Side-chain changes in a minibinder against an Hpt domain

The target was the Hpt domain-containing protein from Spongiibacter.

Target sequence: MTTIDQQQYDELRRVMGSDIGVLVASFERDCQQRIADAQDAFAANDFERLRRIAHTLKGGALGMAALALAEECKCLEGAAKDTDSAAANLALRRVEEHLATTLRVLRERC

Starting binder sequence: MKEFYDDLKEFLLNAAVAILGPKKLKSYEKIKDEAEKIVKEAIENGLDDEEIRKKFLEFLRDVRKDKQ

Structure prediction before any mutation:
């Protein structure tokens, strides 16, 4: 799984023009907030809330052409749906790690 | 398929905010309505992922035109 689908990201960059940097910054802020919310939901054993947060994260990742991150968010969503606490914990950690990598790549390939 | 459309809704709104900036607050309600309309029409017409993506990009291009 590639970190970014370059063709999709290039199409997005052409449409966004000079605003692409603002979009990437907004994506970072939204993801950081939603990861914090997911950590709270996990600590409270609120797996329905965790599922909804993971779903939203997946959508943002797909919109940014961040395919690897989207797959990790899909894993988190599935683990939450299944109320599998161990799998959800691992998937949440992988989402955190993949976000950092994804943001670096998105900035480099502007 | 329907989940894919819902997944992109938040992204579409965030991208529009990035284009317009915070001082266009009244325009955000209109943009939210149009984004939901586009997604609903995509579902009703059975558009595949590539067609949805093209509708998504057209929407953002139109938002940029209104900025100018």
């Amino acid at each position: 799984m590639t970190t970014i689908d370059q063709q999709q990201y290039d199409e997005l960059r052409r449409v966004m023009g000079s605003d692409i940097g603002v979009l990437v910054a907004s994506f970072e802020r939204d993801c950081q907030q939603r990861i914090a919310d997911a950590q709270d939901a996990f600590a409270a054993n609120d797996f329905e809330r965790l599922r909804r947060i993971a779903h939203t994260l997946k959508g943002g990742a797909l919109g940014m052409a961040a395919l690897a991150l989207a797959e990790e968010c899909k894993c988190l969503e599935g683990a939450a749906k299944d109320t599998d606490s161990a799998a959800a914990n691992l998937a949440l950690r992988r989402v955190e790690e993949h976000l950092a990598t994804t943001l670096r790549v998105l900035r480099e390939r502007c | 398929m329907k989940e894919f459309y819902d997944d992109l809704k938040e992204f579409l709104l965030n991208a529009a905010v990035a284009i317009l900036g915070p001082k266009k607050l009244k325009s955000y309600e209109k943009i939210k309505d149009e984004a939901e309309k586009i997604v609903k029409e995509a579902i009703e017409n059975g558009l595949d992922d590539e067609e949805i993506r093209k509708k998504f990009l057209e929407f953002l291009r139109d938002v940029r035109k209104d900025k100018q």

Every structure and every effect on binding described here came from computation, not from experiment.

Step 1. F56Q+R64K changed two residues in the binder's helix 3. F56 had no steady contact with the target, while R64 hydrogen-bonded to the backbone of target V15 and M16, lay against M16 and formed a salt bridge with D19. By the model, the variant was about as likely to bind as the starting design, which remained the running best. Q56 also found no steady partner. K64 kept the salt bridge and the bond to the M16 backbone, suggesting that another long, positive side chain could do arginine's job.

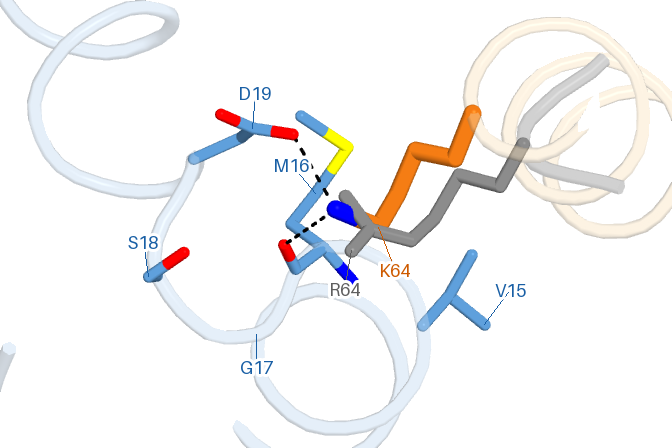
R64K is shown beside target residues V15 to D19, with the old side chain gray, the new one orange and the target's residues blue. Throughout, dashed lines are the polar contacts of just the one model drawn; only those that persist from model to model count as bonds in the text.

Step 2. R64W put a bulky aromatic ring in place of the same arginine, the partner of target V15, M16 and D19. The calculation disfavored it. No reliable bound arrangement emerged, so there were no new contacts to inspect. Tryptophan cannot form a salt bridge with aspartate, and its rigid ring may also have fitted poorly.

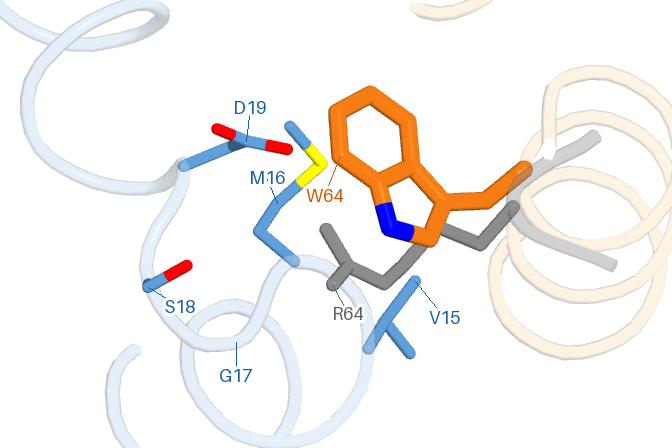
R64W is shown with target V15, M16 and D19.

Step 3. L8F enlarged a helix 1 leucine that rested against target L62. The predicted chance of binding hardly moved, and the change was not kept. F8 lay against target G59 instead, while binder R53 traded its salt bridge with target E11 for a backbone hydrogen bond to L62. These gains and losses may have cancelled.

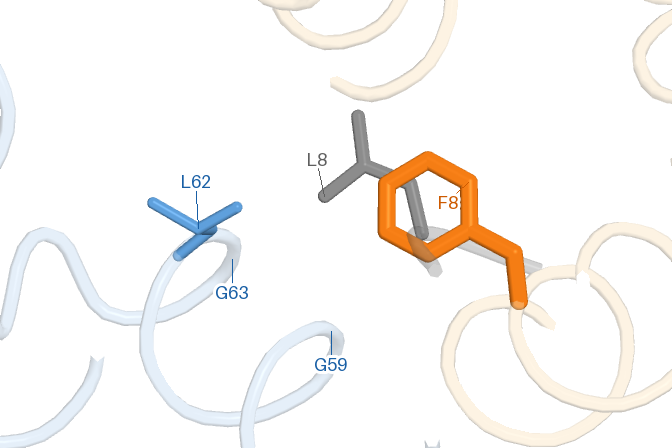
L8F is shown near target G59, L62 and G63.

Step 4. L60A shortened a helix 3 leucine that only grazed target L12, V15 and M16. The model judged this design less likely to bind and could not place it on the target with confidence. Despite its light contacts, leucine probably filled space beside this nonpolar patch or supported the binder's own fold.

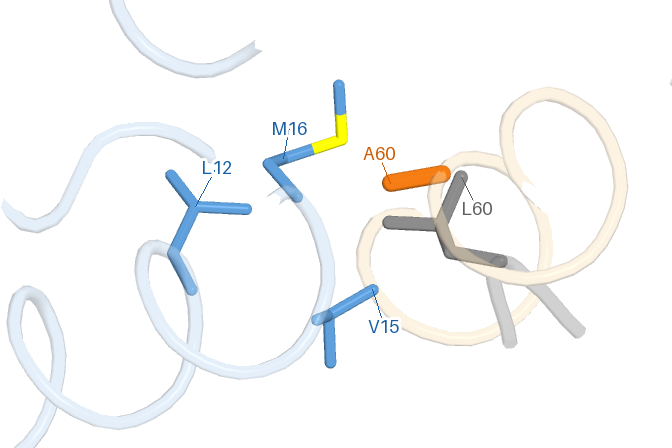
L60A is shown with target L12, V15 and M16.

Step 5. D7Q+A18K altered helix 1. D7 had a hydrogen bond to target H55, a salt bridge with K58 and a contact with G59, while A18 touched target V22 and L23. The pair was disfavored by the calculation. Q7 hydrogen-bonded to target T56 instead, and K18 sat near the positive target R29. The lost salt bridge or the new repulsion could have been responsible.

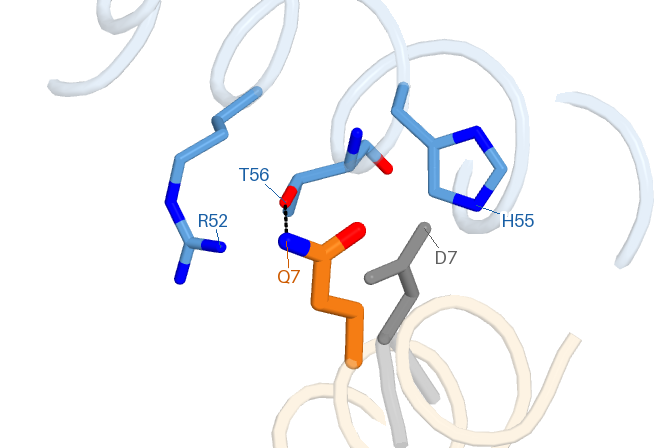
D7Q is shown near target R52, H55 and T56, with the old binder laid onto the new pose.

Step 6. I19V+R64N shortened two binder residues that touched target M16, with R64 also holding the V15 and M16 backbone and D19. Binding became less likely, by the model. The binder shifted, and V19 still reached M16, but N64 retained only the bond to V15. Loss of the salt bridge was a plausible cause, consistent with the lysine and tryptophan results, although I19V may have contributed.

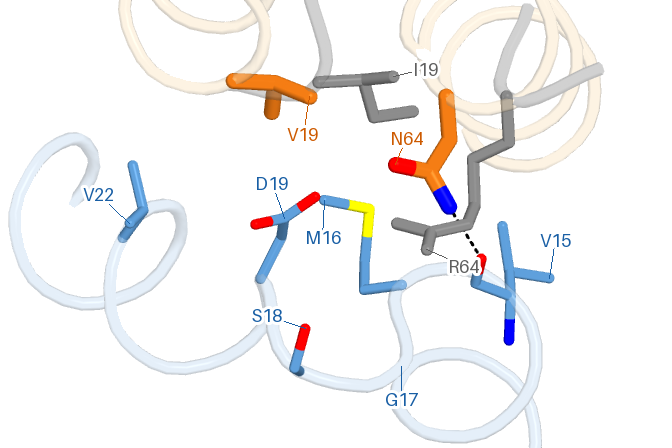
I19V+R64N is shown with target V15, M16, D19 and V22.

Step 7. A15N introduced an amide in helix 1, where alanine had touched target L23. The calculation favored it, and it became the running best. N15 kept that contact and added hydrogen bonds to target S26 and the backbone of F27. The longer side chain apparently reached polar groups that alanine could not use, though contacts also rearranged elsewhere.

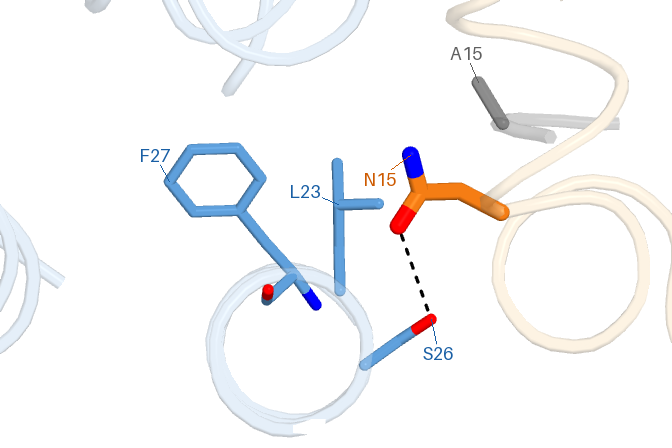
A15N is shown with target L23, S26 and F27, with the old binder overlaid on the new pose.

Step 8. E10I+A18E moved a negative charge along helix 1. E10 had lain against target H55 and T56, hydrogen-bonding to the latter, and A18 against target V22 and L23. This design was less likely to bind, by the model. I10 scarcely reached T56, while E18 met target S26 and formed a salt bridge with R29. The new charge pair seemingly did not repay the contacts given up at the two positions.

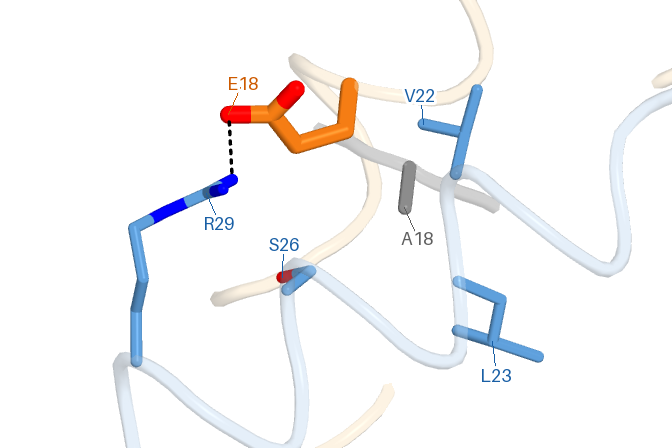
A18E is shown among target V22, L23, S26 and R29.

Step 9. F11M+N15H changed neighboring turns of helix 1. F11 had touched target L12, L23, G63 and M64, and N15 had engaged target L23, S26 and F27. The model rated the pair more likely to bind, and both changes were carried forward. The binder settled into a different position, with M11 against target D30, T56 and G60. H15 lay against L23, S26 and F27 and kept the hydrogen bond to S26. Flexible methionine and a polar ring may have fitted better together, but their contributions could not be separated.

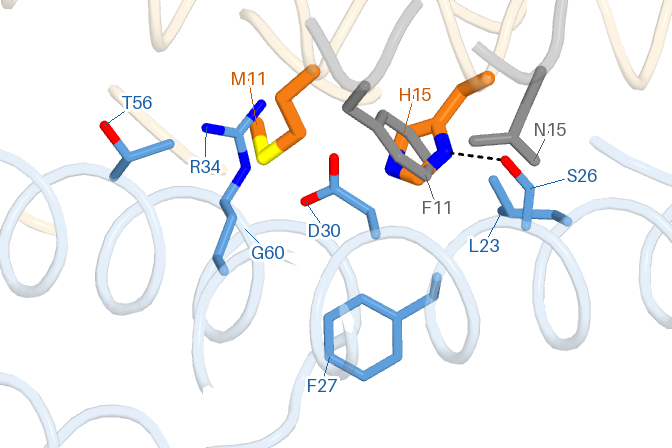
F11M+N15H is shown with target L23, S26, F27, D30, T56 and G60, with the old binder laid onto the new pose.

Step 10. R64K was made alone, at an arginine that still held target V15, M16 and D19. The calculation had no clear preference, so arginine stayed. K64 lost the bond to the V15 backbone but preserved the M16 contacts and the D19 salt bridge, which suggested that the V15 bond was dispensable.

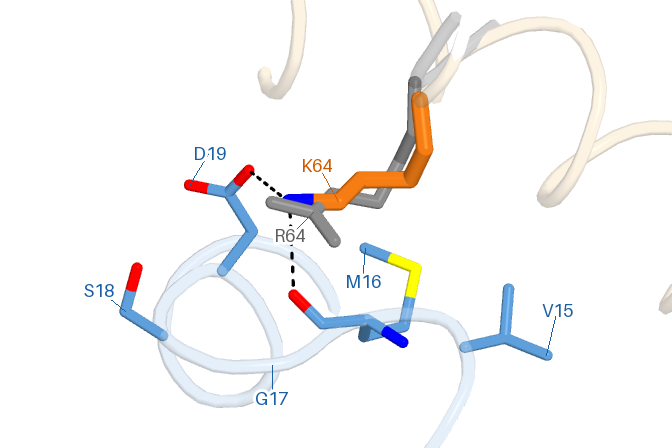
R64K is shown next to target V15, M16 and D19.

Step 11. F56Q replaced a binder ring that by now rested on target G63 and M64. Binding was about as likely as before, by the model, and the running best stood. Q56 hydrogen-bonded to the backbone of target G59, apparently an even exchange for the nonpolar contact.

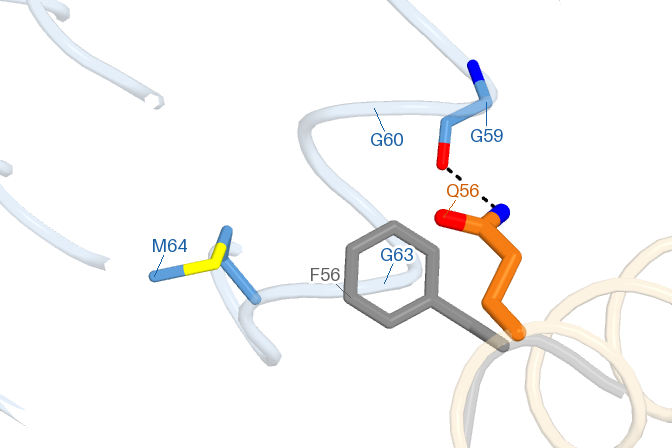
F56Q is shown with target G59, G60, G63 and M64.

Step 12. F4Y+R64K added a hydroxyl to a helix 1 ring lying against target R51, R52 and H55, and exchanged the arginine paired with target D19. The calculation neither favored nor disfavored the pair, and it was not kept. Y4 retained the ring's contacts and added a hydrogen bond to R51, while K64 preserved the salt bridge. The extra bond may have been worth little more than the bonds to water it replaced.

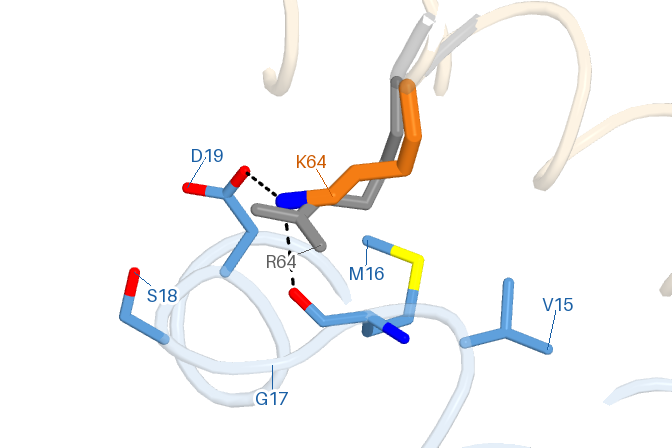
R64K is shown alongside target residues V15 to D19.

Step 13. L8H+H15Y changed a leucine touching target T56 and the histidine that lay on target L23, S26 and F27 and hydrogen-bonded to S26. The result was less likely to bind, by the model. H8 gained hydrogen bonds to target H55 and T56, whereas Y15 kept histidine's neighbors but lost the S26 bond. That loss fitted the idea that position 15 benefited from a well-placed polar group, although burying a polar H8 could also have carried a cost.

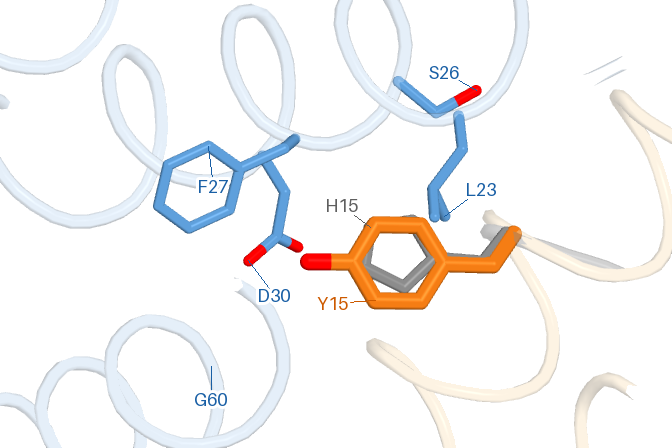
H15Y is shown with target L23, S26 and F27.

Step 14. E3T+F56Q replaced a loop glutamate that formed a salt bridge with target R52 and the phenylalanine on target G63 and M64. The calculation favored this design by a wide margin, and it became the running best. T3 only brushed R52, and Q56 again bonded to the backbone of target G59. Binder F4 left target R51 and R52 for T56, and binder K2 came against R52 despite their like charges. Since F56Q alone had been neutral in step 11, the gain appeared to need E3T, by itself or together with Q56. The contacts did not explain its size.

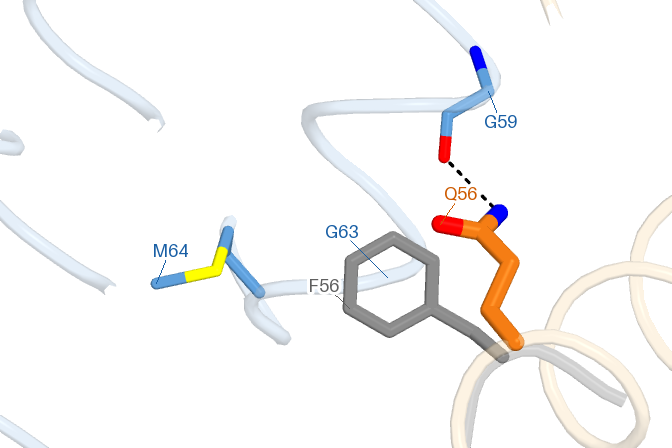
F56Q is shown near target G59, G63 and M64.

Step 15. K9V+R61E changed a helix 1 lysine with no steady target contact and a helix 3 arginine that leaned on target V15. By the model, the pair made binding less likely. V9 had no lasting partner either, and E61 still touched V15, so these contacts offered little explanation. Valine's poor helix-forming tendency may have mattered, as may a new negative charge near a target region carrying E11 and D19.

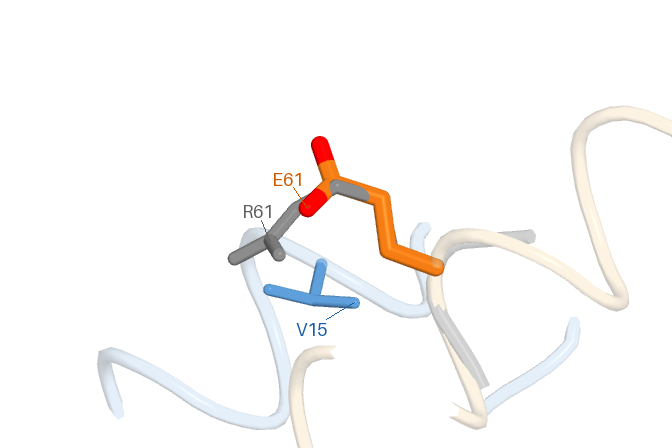
R61E is shown beside target V15.

Step 16. K23E+R64K reversed the charge of a binder loop residue with no steady target contact and replaced the arginine at target V15, M16 and D19. The calculation was indifferent, and neither change was kept. E23 made no lasting contact and K64 maintained the salt bridge, which probably left the interface much as it was.

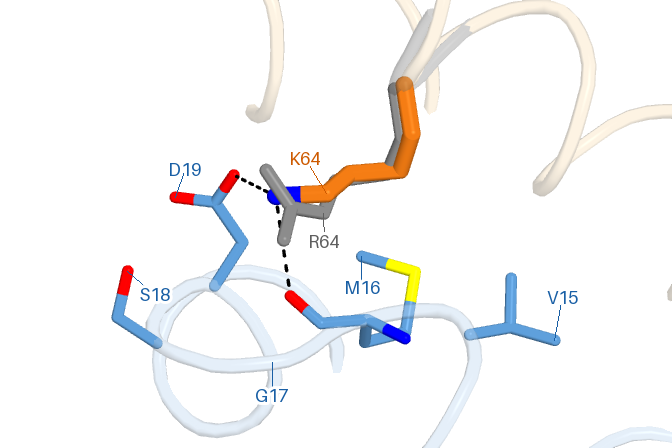
R64K is shown with the target segment from V15 to D19.

Step 17. R53L replaced a helix 3 arginine that lay against target Q8 and L62 and formed a salt bridge with E11. It was disfavored by the calculation. L53 made only glancing contact with target L62 and G63, and binder Q56 lost its bond to target G59. Leucine seemed to lack both the reach and the charge that this site rewarded.

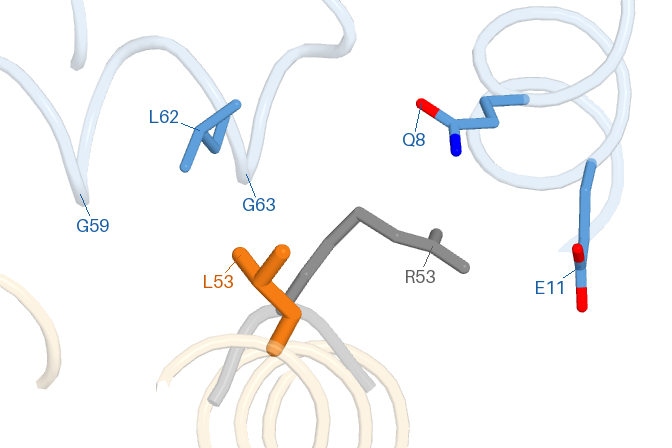
R53L is shown among target Q8, E11, G59, L62 and G63.

Step 18. R64K was made alone on the running best, where arginine bonded to the backbone of target V15 and M16 and paired with D19. The modelled likelihood of binding was essentially unchanged, and arginine was retained. K64 again kept everything except the V15 bond, supporting the view that length and positive charge were what counted.

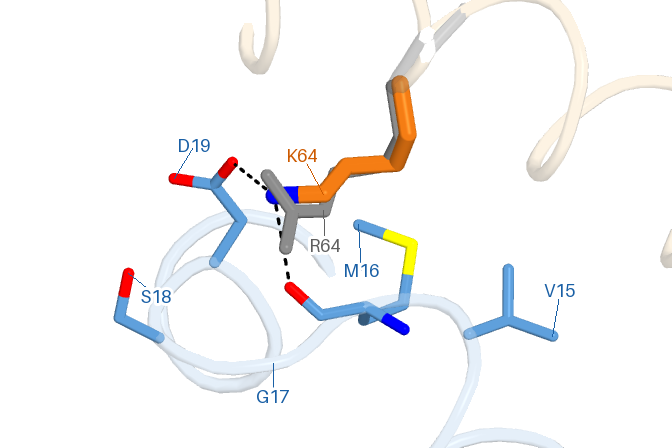
R64K is shown close to target V15, M16 and D19.

Step 19. F4Y+K9V changed the ring resting on target H55 and T56 and the lysine that lacked a steady target partner. The model found this design less likely to bind. Y4 hydrogen-bonded to target R51 and lay against R51, R52 and H55, while binder D7 lost its bond to target T56. V9 again made no steady contact. K9V had now appeared in two disfavored pairs, which made it a suspect, but tyrosine's move away from T56 could also have mattered.

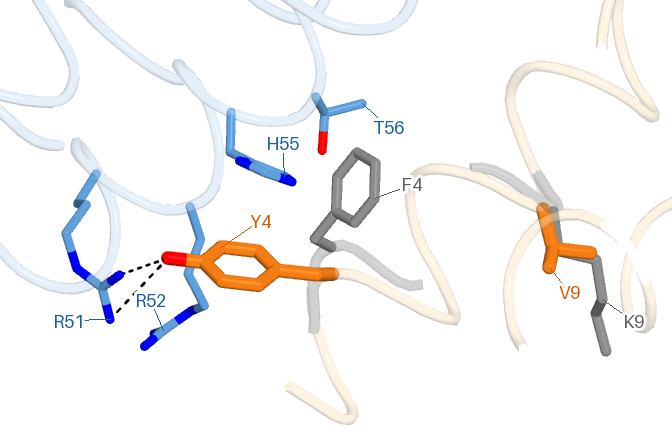
F4Y+K9V is shown with target R51, R52, H55 and T56.

The best design overall came from step 14 and carried E3T+F11M+A15H+F56Q relative to the start. By the model, it was far more likely to bind than the starting design, and its interface was predicted with confidence.

Final binder sequence: MKTFYDDLKEMLLNHAVAILGPKKLKSYEKIKDEAEKIVKEAIENGLDDEEIRKKQLEFLRDVRKDKQ

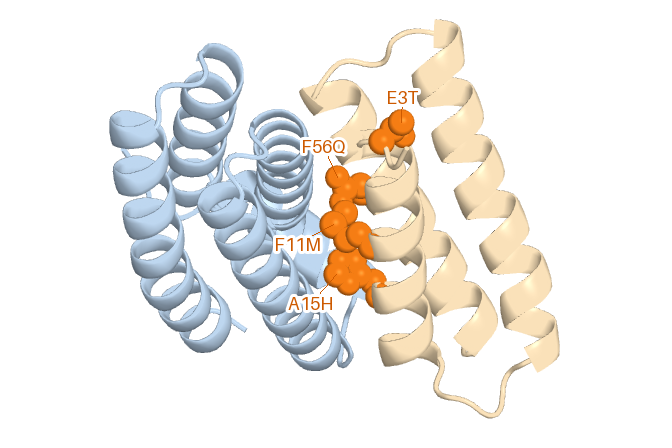
The final complex is shown with the target pale blue, the binder pale orange and the side chains that differ from the start as orange spheres.

On the binder's helix 3, the predictions favored long, positive side chains facing the target's acids: arginine at 53 for target E11, and arginine or lysine at 64 for target D19 and the nearby backbone. Between them, binder L57 and L60 covered the nonpolar patch around target L12, V15 and M16. Position 56 accepted either a ring against target G63 and M64 or a glutamine bonded to the G59 backbone.

On helix 1, the predictions favored a residue at 15 that could both touch target L23 and hydrogen-bond to S26, as asparagine and histidine did, the latter together with methionine at 11. In the final model, binder F4 rested on target H55 and T56, and binder D7 and E10 paired with target R34. The largest predicted gain came with threonine at loop position 3 alongside glutamine at 56.

The single changes to avoid, by the calculation, were R53L, L60A and R64W. Asparagine at 64, tyrosine at 15, valine at 9 and either charge at 18 appeared only in disfavored pairs, so the evidence against them was weaker. An added hydrogen bond or salt bridge did not by itself ensure better predicted binding.